Designing a minibinder against a bacterial DUF1330 domain-containing protein

A glutamate stands on a helix of this target, a negative charge with a lysine on one side and an arginine on the other. Nearby, phenylalanines and an isoleucine form a hydrophobic patch. The target is a bacterial DUF1330 domain-containing protein, possibly just one domain of it, and our 89-residue minibinder meets it with two helices and a C-terminal tail.

Target: MAFEMLIGIEVSDEQGYRQYREAMMPILKSYGGKFGYDFVVSEVLKSQTPEAINRVFTLIFPDEKTKEAFFTDAEYAKVKERHFKPSVSSVTRISEFTS

Starting binder: NEEEEGGEGGEEGRKYKKRMEKKLRKMLKPVVKLAEMVSMIKDEKKRKEEMKKVHEMFMRLLDAADAIGSHKVSMEIVALMDKFMPISV

Predicted complex (target, then binder):
Amino acid sequence: MAFEMLIGIEVSDEQGYRQYREAMMPILKSYGGKFGYDFVVSEVLKSQTPEAINRVFTLIFPDEKTKEAFFTDAEYAKVKERHFKPSVSSVTRISEFTS
Amino acid sequence: NEEEEGGEGGEEGRKYKKRMEKKLRKMLKPVVKLAEMVSMIKDEKKRKEEMKKVHEMFMRLLDAADAIGSHKVSMEIVALMDKFMPISV
């Protein structure tokens, strides 16, 4: 049963975020993870929370334990500090589900 | 079979690295104290603004740790950054 996360974010630095995606992708793949959908948001018509969202994507993992392992990976942690945190001003966790 | 454990060519680098690791850990202490003080700021907007400055200070030390090739000190710094600044997917 796959584990999927639906995430909205506010990208504040497009170049830095691109660097994040490039650096994190090989680590994600090593855990069997992948993106399912990846959208630039043209307009938010309704949101339950006040944070802006200009990017929406899904991350798919083989199971929840693998997702936990990825997010605690040491090399991913450095990529997150170097590229994600300076480039993303908010994160909205819209949904998580098994499929 | 040529290069052995602790070869002479590597000893200068190891001594430099250990000296720099000690220096980085000393420099880290006041940044941690600052992070602790900033985390106690009650005004959320002000706290976030000040924590961005603290993050930049941690990043400079992380860059220095990576430059000298110290994975150990790099991961110590990352752990501290996650403690004080938990933005993540």

Every structure and outcome here is computed, with effects drawn from comparing predicted interfaces, and nothing is measured. All mutations are in the binder. Each mutant is made from, and compared with, the best design so far, called the baseline.

1. Would D63E with D66F outcompete the baseline? Both aspartates sit on the binder's second helix and form salt bridges with target R82. Prediction: No, plausibly it would lose by a wide margin. The mutant cannot be placed reliably on the target. Phenylalanine removes one charge and glutamate lengthens the other's reach, so either could upset the pairing with the arginine.

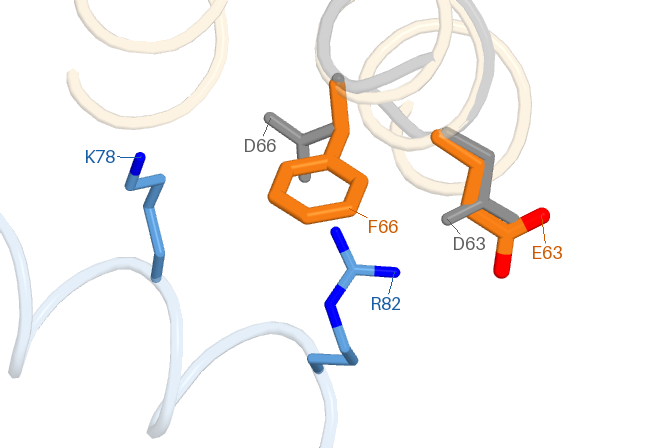
D63E and D66F, laid onto the earlier design's pose near target K78 and R82, with old side chains gray, new ones orange and target residues blue. In every panel, a dashed line is a polar contact in that particular model; only those that persist from model to model count as bonds in the text.

2. Briefly, what does D82W do to binding? Binder D82, on the third helix, bridges target K80 and K85, though it also lies near the like charge of target E81. Prediction: It impairs binding severely. No dependable pose emerges. A bulky, neutral ring presumably cannot replace a carboxylate between two lysines.

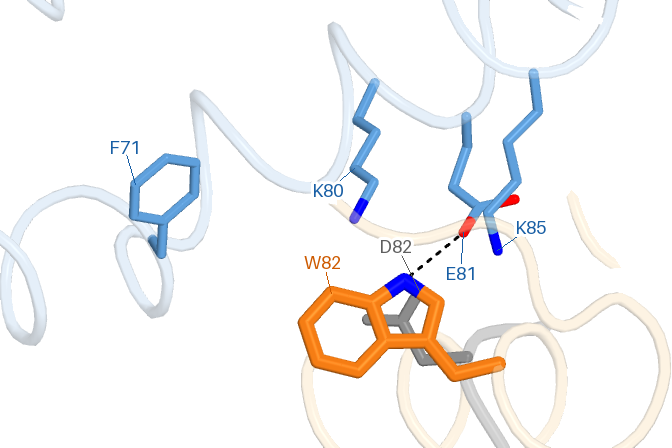
D82W with target F71, K80, E81 and K85.

3. Say we engineer in H55Y and V78L: gain, loss or no real change? Binder H55, on the second helix, grazes target E81, K85 and P86, while binder V78, on the third, rests against target A77 and E81. Prediction: Loss. The mutant's placement is uncertain. Both side chains grow and may crowd the target helix, but their effects cannot be separated.

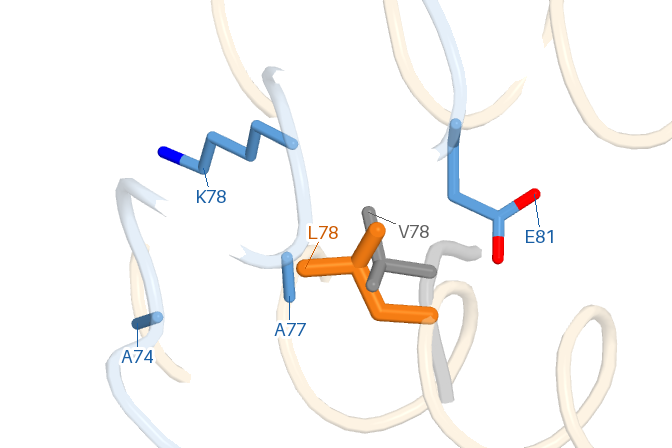
V78L with target A74, A77, K78 and E81.

4. What affinity change should we expect from M85F with V89A? In the binder's tail, M85 makes a backbone hydrogen bond to target K85, and V89 nestles against target I7, F71 and F84. Prediction: A decrease. There is no trustworthy pose to inspect. Alanine would cover less of the hydrophobic patch, though the new phenylalanine could also be responsible.

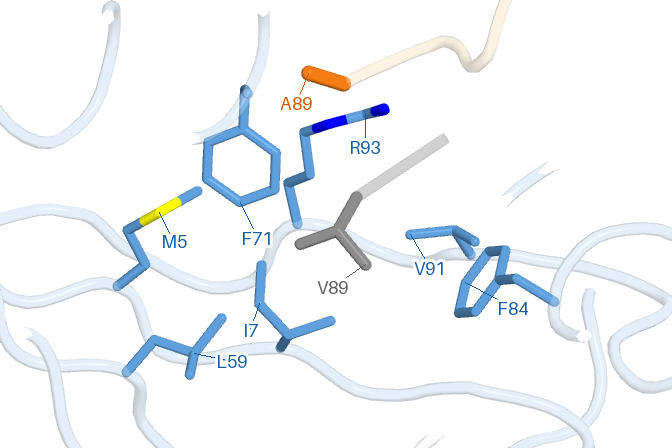
V89A, laid onto the earlier design's pose near target I7, F71, F84 and V91.

5. Can we order L62P without worrying about losing binding? Binder L62, on the second helix, only brushes target E81 and R82. Prediction: No, binding likely drops. The arrangement of the complex becomes unclear. Proline lacks a backbone NH and may distort the helix just before binder D63 and D66.

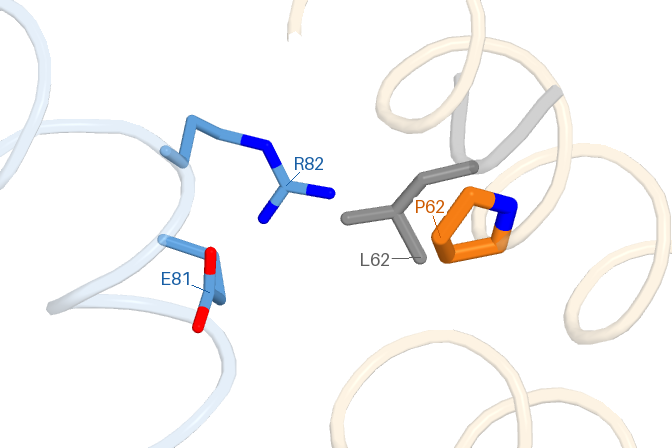
L62P with target E81 and R82.

6. Would D66L with M75Q beat the baseline? Binder D66 pairs with target R82, and binder M75, on the third helix, leans on target A74. Prediction: No, plausibly it would fall far behind. No binding mode stands out. Both mutants that make position 66 hydrophobic fare very poorly, suggesting that its charge matters, although each carries a second mutation.

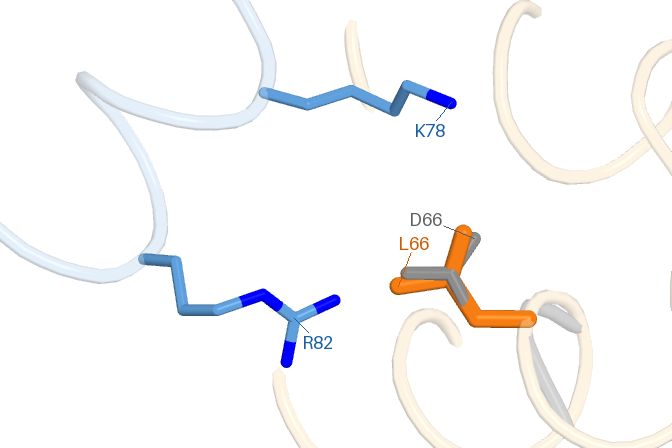
D66L, laid onto the earlier design's pose near target K78 and R82.

7. In short, how do D63E and V89W affect binding? Binder D63 forms a salt bridge with target R82, and binder V89 touches target I7, F71 and F84. Prediction: They impair it. The pose is again unresolved. Tryptophan may be too large for the patch, or glutamate too long for the salt bridge.

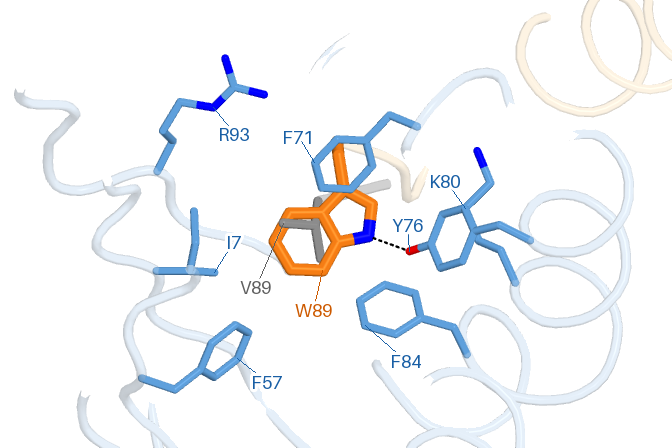
V89W with target I7, F57, F71, Y76 and F84.

8. Suppose we build in D82N: does binding rise, fall or stay level? This is the binder aspartate that links target K80 and K85. Prediction: A large loss. The mutant has no well-defined position on the target. Asparagine keeps nearly the same shape without the charge, which points to charge as what the lysines need.

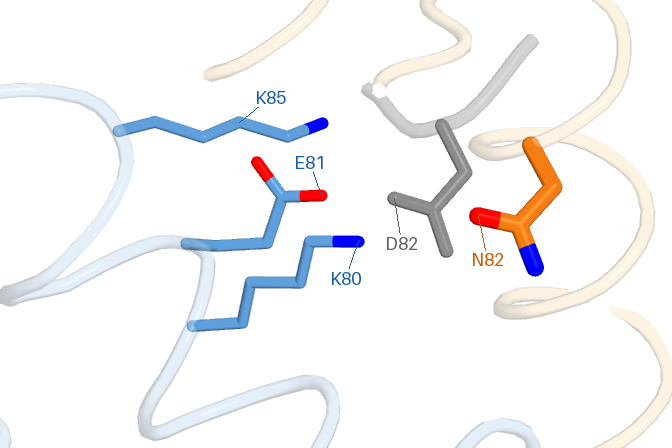
D82N with target K80, E81 and K85.

9. What is the expected affinity change for D82A? The binder aspartate, held between target K80 and K85 and close to target E81, is trimmed to a methyl group. Prediction: A decrease. Without a reliable pose, we cannot say why alanine costs less than asparagine or tryptophan. All three remove the carboxylate, so its salt bridges probably outweigh any repulsion from target E81.

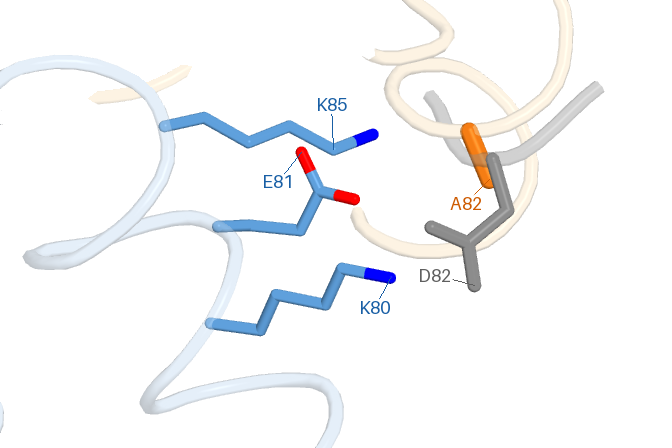
D82A with target K80, E81 and K85.

10. Is M81S safe to order if we want to keep binding? Binder M81, on the third helix, lies against target E81. Prediction: Yes, binding should improve greatly. Serine hydrogen-bonds to that glutamate, and binder L62 now presses against target R82. A small hydroxyl probably suits this charged spot better than a long, greasy side chain. M81S joins the baseline.

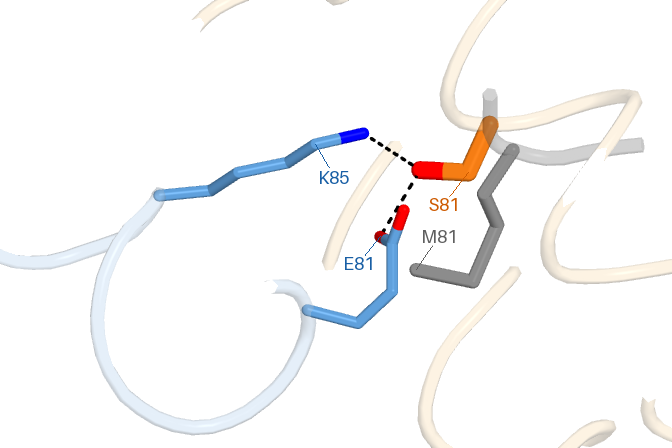
M81S with target E81 and K85.

11. Would V89L outcompete this new baseline? Binder V89 contacts target I7, F71 and F84, and its backbone hydrogen-bonds to target R93. Prediction: Plausibly not; they look evenly matched. Leucine reaches target F57 but gives up I7, keeping the other contacts. It seems to trade one hydrophobic partner for another, and the baseline keeps valine.

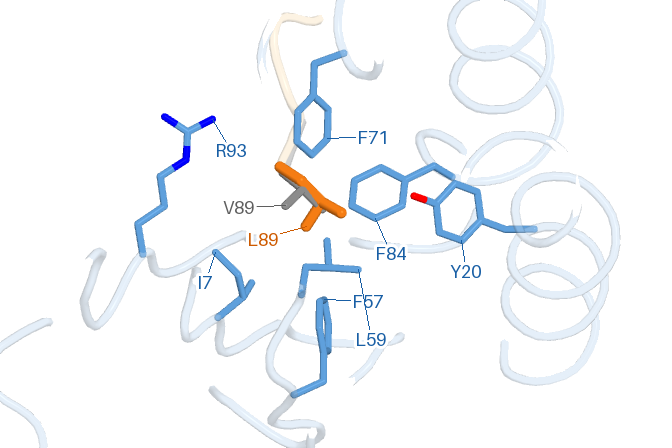
V89L with target I7, F57, F71, F84 and R93.

12. Briefly, what does S74I mean for binding? Binder S74, on the third helix, scarcely reaches target K78. Prediction: It improves binding. Isoleucine settles against that lysine, and its compact, branched shape probably suits the lysine's hydrocarbon stem. Other contacts shift: binder M75 and V78 gain target A77, M75 leaves target K78, binder L62 moves from target R82 to E81, and binder H55 loses a hydrogen bond to the target E81 backbone. S74I is carried forward.

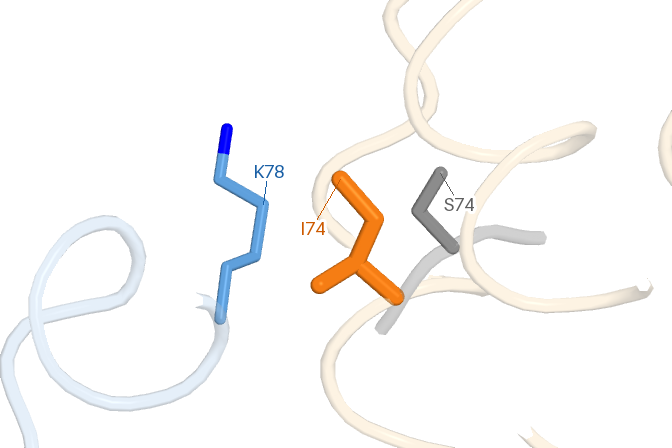
S74I with target K78.

13. Say we combine M75L and V89L: gain, loss or neither? Binder M75 touches target A74 and A77, and binder V89 meets target I7, F71 and F84. Prediction: No real change. Binder L75 keeps only target A74, while binder L89 adds target F57 and a backbone hydrogen bond to target R93. Binder H55 and H71 also pick up contacts. The additions bring no evident benefit, and neither mutation is kept.

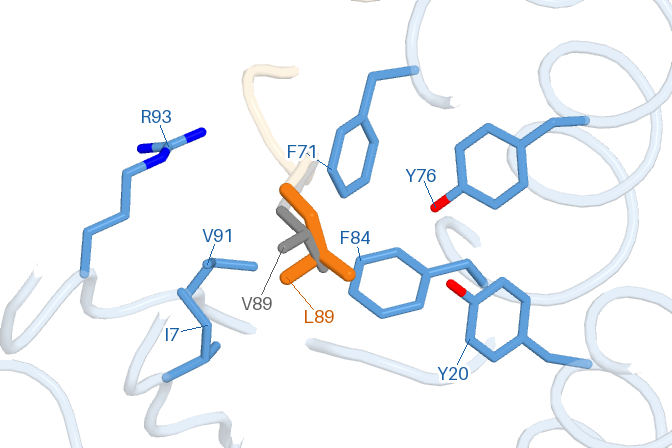
V89L with target I7, Y20, F71, F84 and R93.

14. What should D63K with V78R do to affinity? Binder D63 pairs with target R82, and binder V78 fits against target A77 and E81. Prediction: A large decrease. No convincing complex forms in the model. Both mutations bring positive charge toward a helix rich in lysine and arginine, so repulsion is a likely cause, perhaps along with crowding.

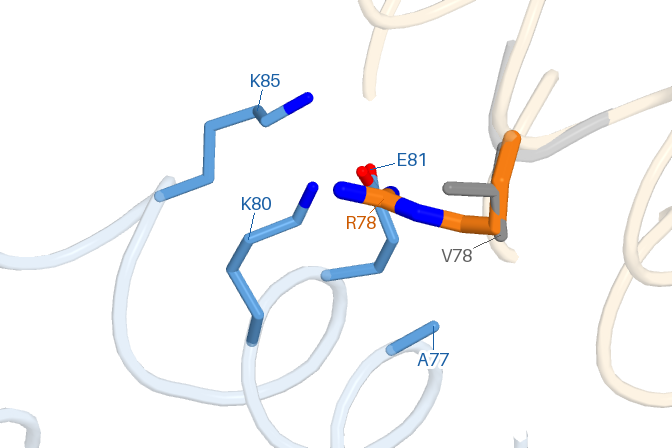
V78R, laid onto the earlier design's pose near target A77, K80, E81 and K85.

15. Can we order L62I with I87Q and count on keeping binding? Binder L62 rests on target E81, and binder I87, in the tail, lies against target F84, K85 and V88. Prediction: No, binding likely drops sharply. Binder I62 adds target K78, but binder Q87 retains only a glancing contact with target V88. Binder D66 loses its salt bridge to target R82 and sits near the like charge of target E75, and binder H55 rearranges its contacts. A polar residue may loosen the tail, though the change at 62 could equally disturb its helix.

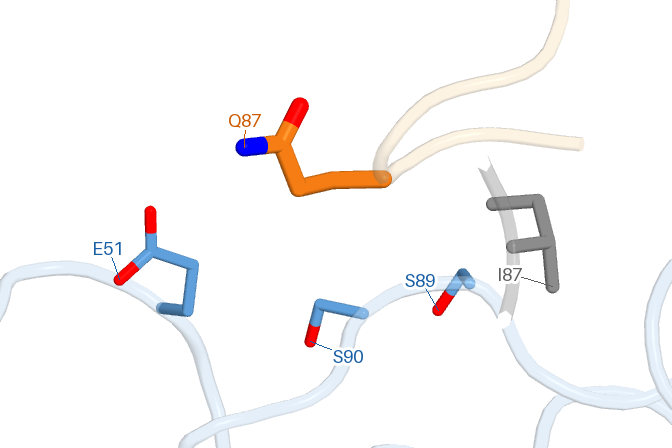
I87Q, with the old binder laid onto the new pose, near target E51, S89 and S90.

16. Would V78Y with S81Q win out over the baseline? Binder V78 sits against target A77 and E81, and binder S81 hydrogen-bonds to target E81 and K85. Prediction: No, plausibly it would lose heavily. Its pose cannot be pinned down. Two larger side chains, one turn apart, may hold the helices too far from each other.

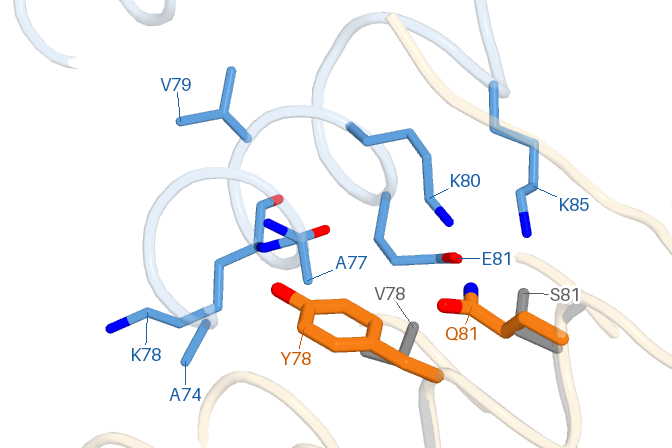
V78Y and S81Q, laid onto the earlier design's pose near target A77, K78, E81 and K85.

17. What do H71N and V89L do to binding? Binder H71, on the third helix, just skims target A74, while binder V89 touches target I7, F71 and F84. Prediction: They improve it. Binder N71 sits snugly against target A74, and binder L89 adds target F57 and a backbone hydrogen bond to target R93. V89L is neutral on an earlier baseline, which hints that asparagine contributes, but H71N is never tested alone. Both enter the baseline.

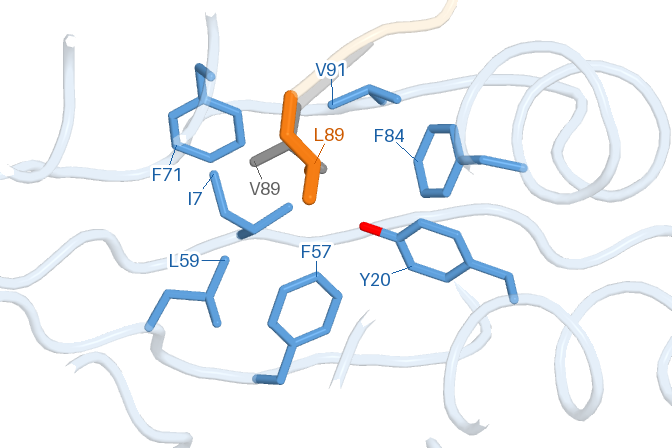
V89L with target I7, F57, F71 and F84.

18. Suppose we introduce I74M: gain, loss or no real change? Binder I74 lies along target K78. Prediction: Loss. Methionine touches both target K78 and A74, and binder S81 gains a backbone hydrogen bond to target K85. However, binder N71 loses target A74, and binder M85 no longer rests against target K85. The longer, more flexible side chain may displace its neighbour, and isoleucine stays.

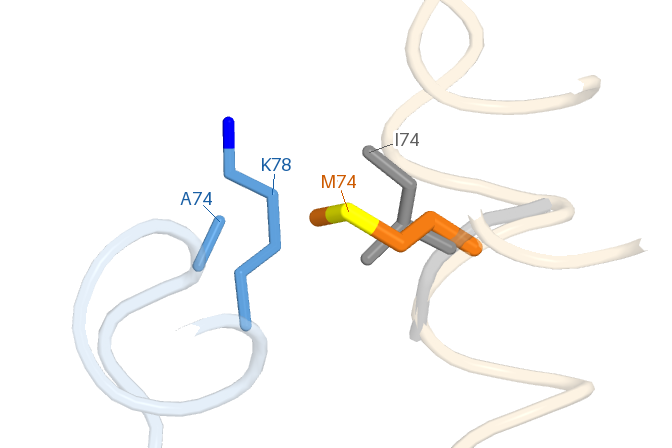
I74M with target A74 and K78.

19. What affinity change do we expect from L89W? Binder L89 contacts target I7, F57, F71 and F84, with a backbone hydrogen bond to target R93. Prediction: A large decrease. Tryptophan keeps all of these and adds a hydrogen bond to target Y76. Yet binder I87 shifts from target F84 and K85 toward target S89, and binder M85 loses its packing against target K85. The large ring seems to fit only by pushing the rest of the tail aside.

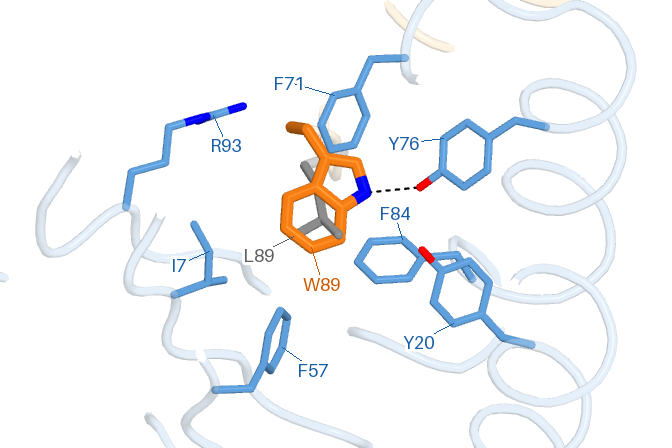
L89W with target I7, F57, F71, Y76, F84 and R93.

The best design overall is mutant 17, which carries H71N, S74I, M81S and V89L. It is predicted to bind far better than the starting binder, and its interface is modelled with confidence.

Final binder: NEEEEGGEGGEEGRKYKKRMEKKLRKMLKPVVKLAEMVSMIKDEKKRKEEMKKVHEMFMRLLDAADAIGSNKVIMEIVALSDKFMPISL

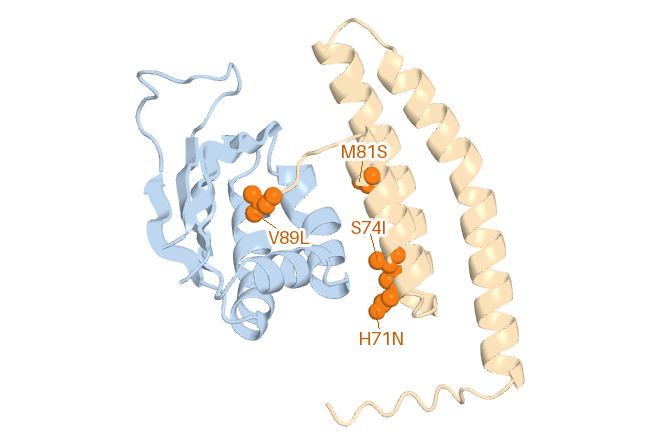
The whole final complex, with the target pale blue, the binder pale orange and the side chains that differ from the start as orange spheres.

So what does this target want? The predictions favor acidic partners for its basic helix. The evidence is clearest for binder D82, which bridges target K80 and K85. Binder D63 and D66, which pair with target R82, also look worth keeping, though they are changed only alongside other positions. Facing target E81, a small hydrogen-bonding serine at binder 81 gives the largest predicted gain.

Between the charges, the predictions favor compact side chains: isoleucine at binder 74 against target K78, valine at 78 against target A77 and, less certainly, asparagine at 71 against target A74. In the tail, they favor isoleucine at binder 87 and leucine or valine at 89, over the patch formed by target I7, F57, F71 and F84. They disfavor removing the binder's interface acids, adding positive charge opposite the basic helix, placing proline in the second helix, and putting bulky residues at binder 78, 81 or 89.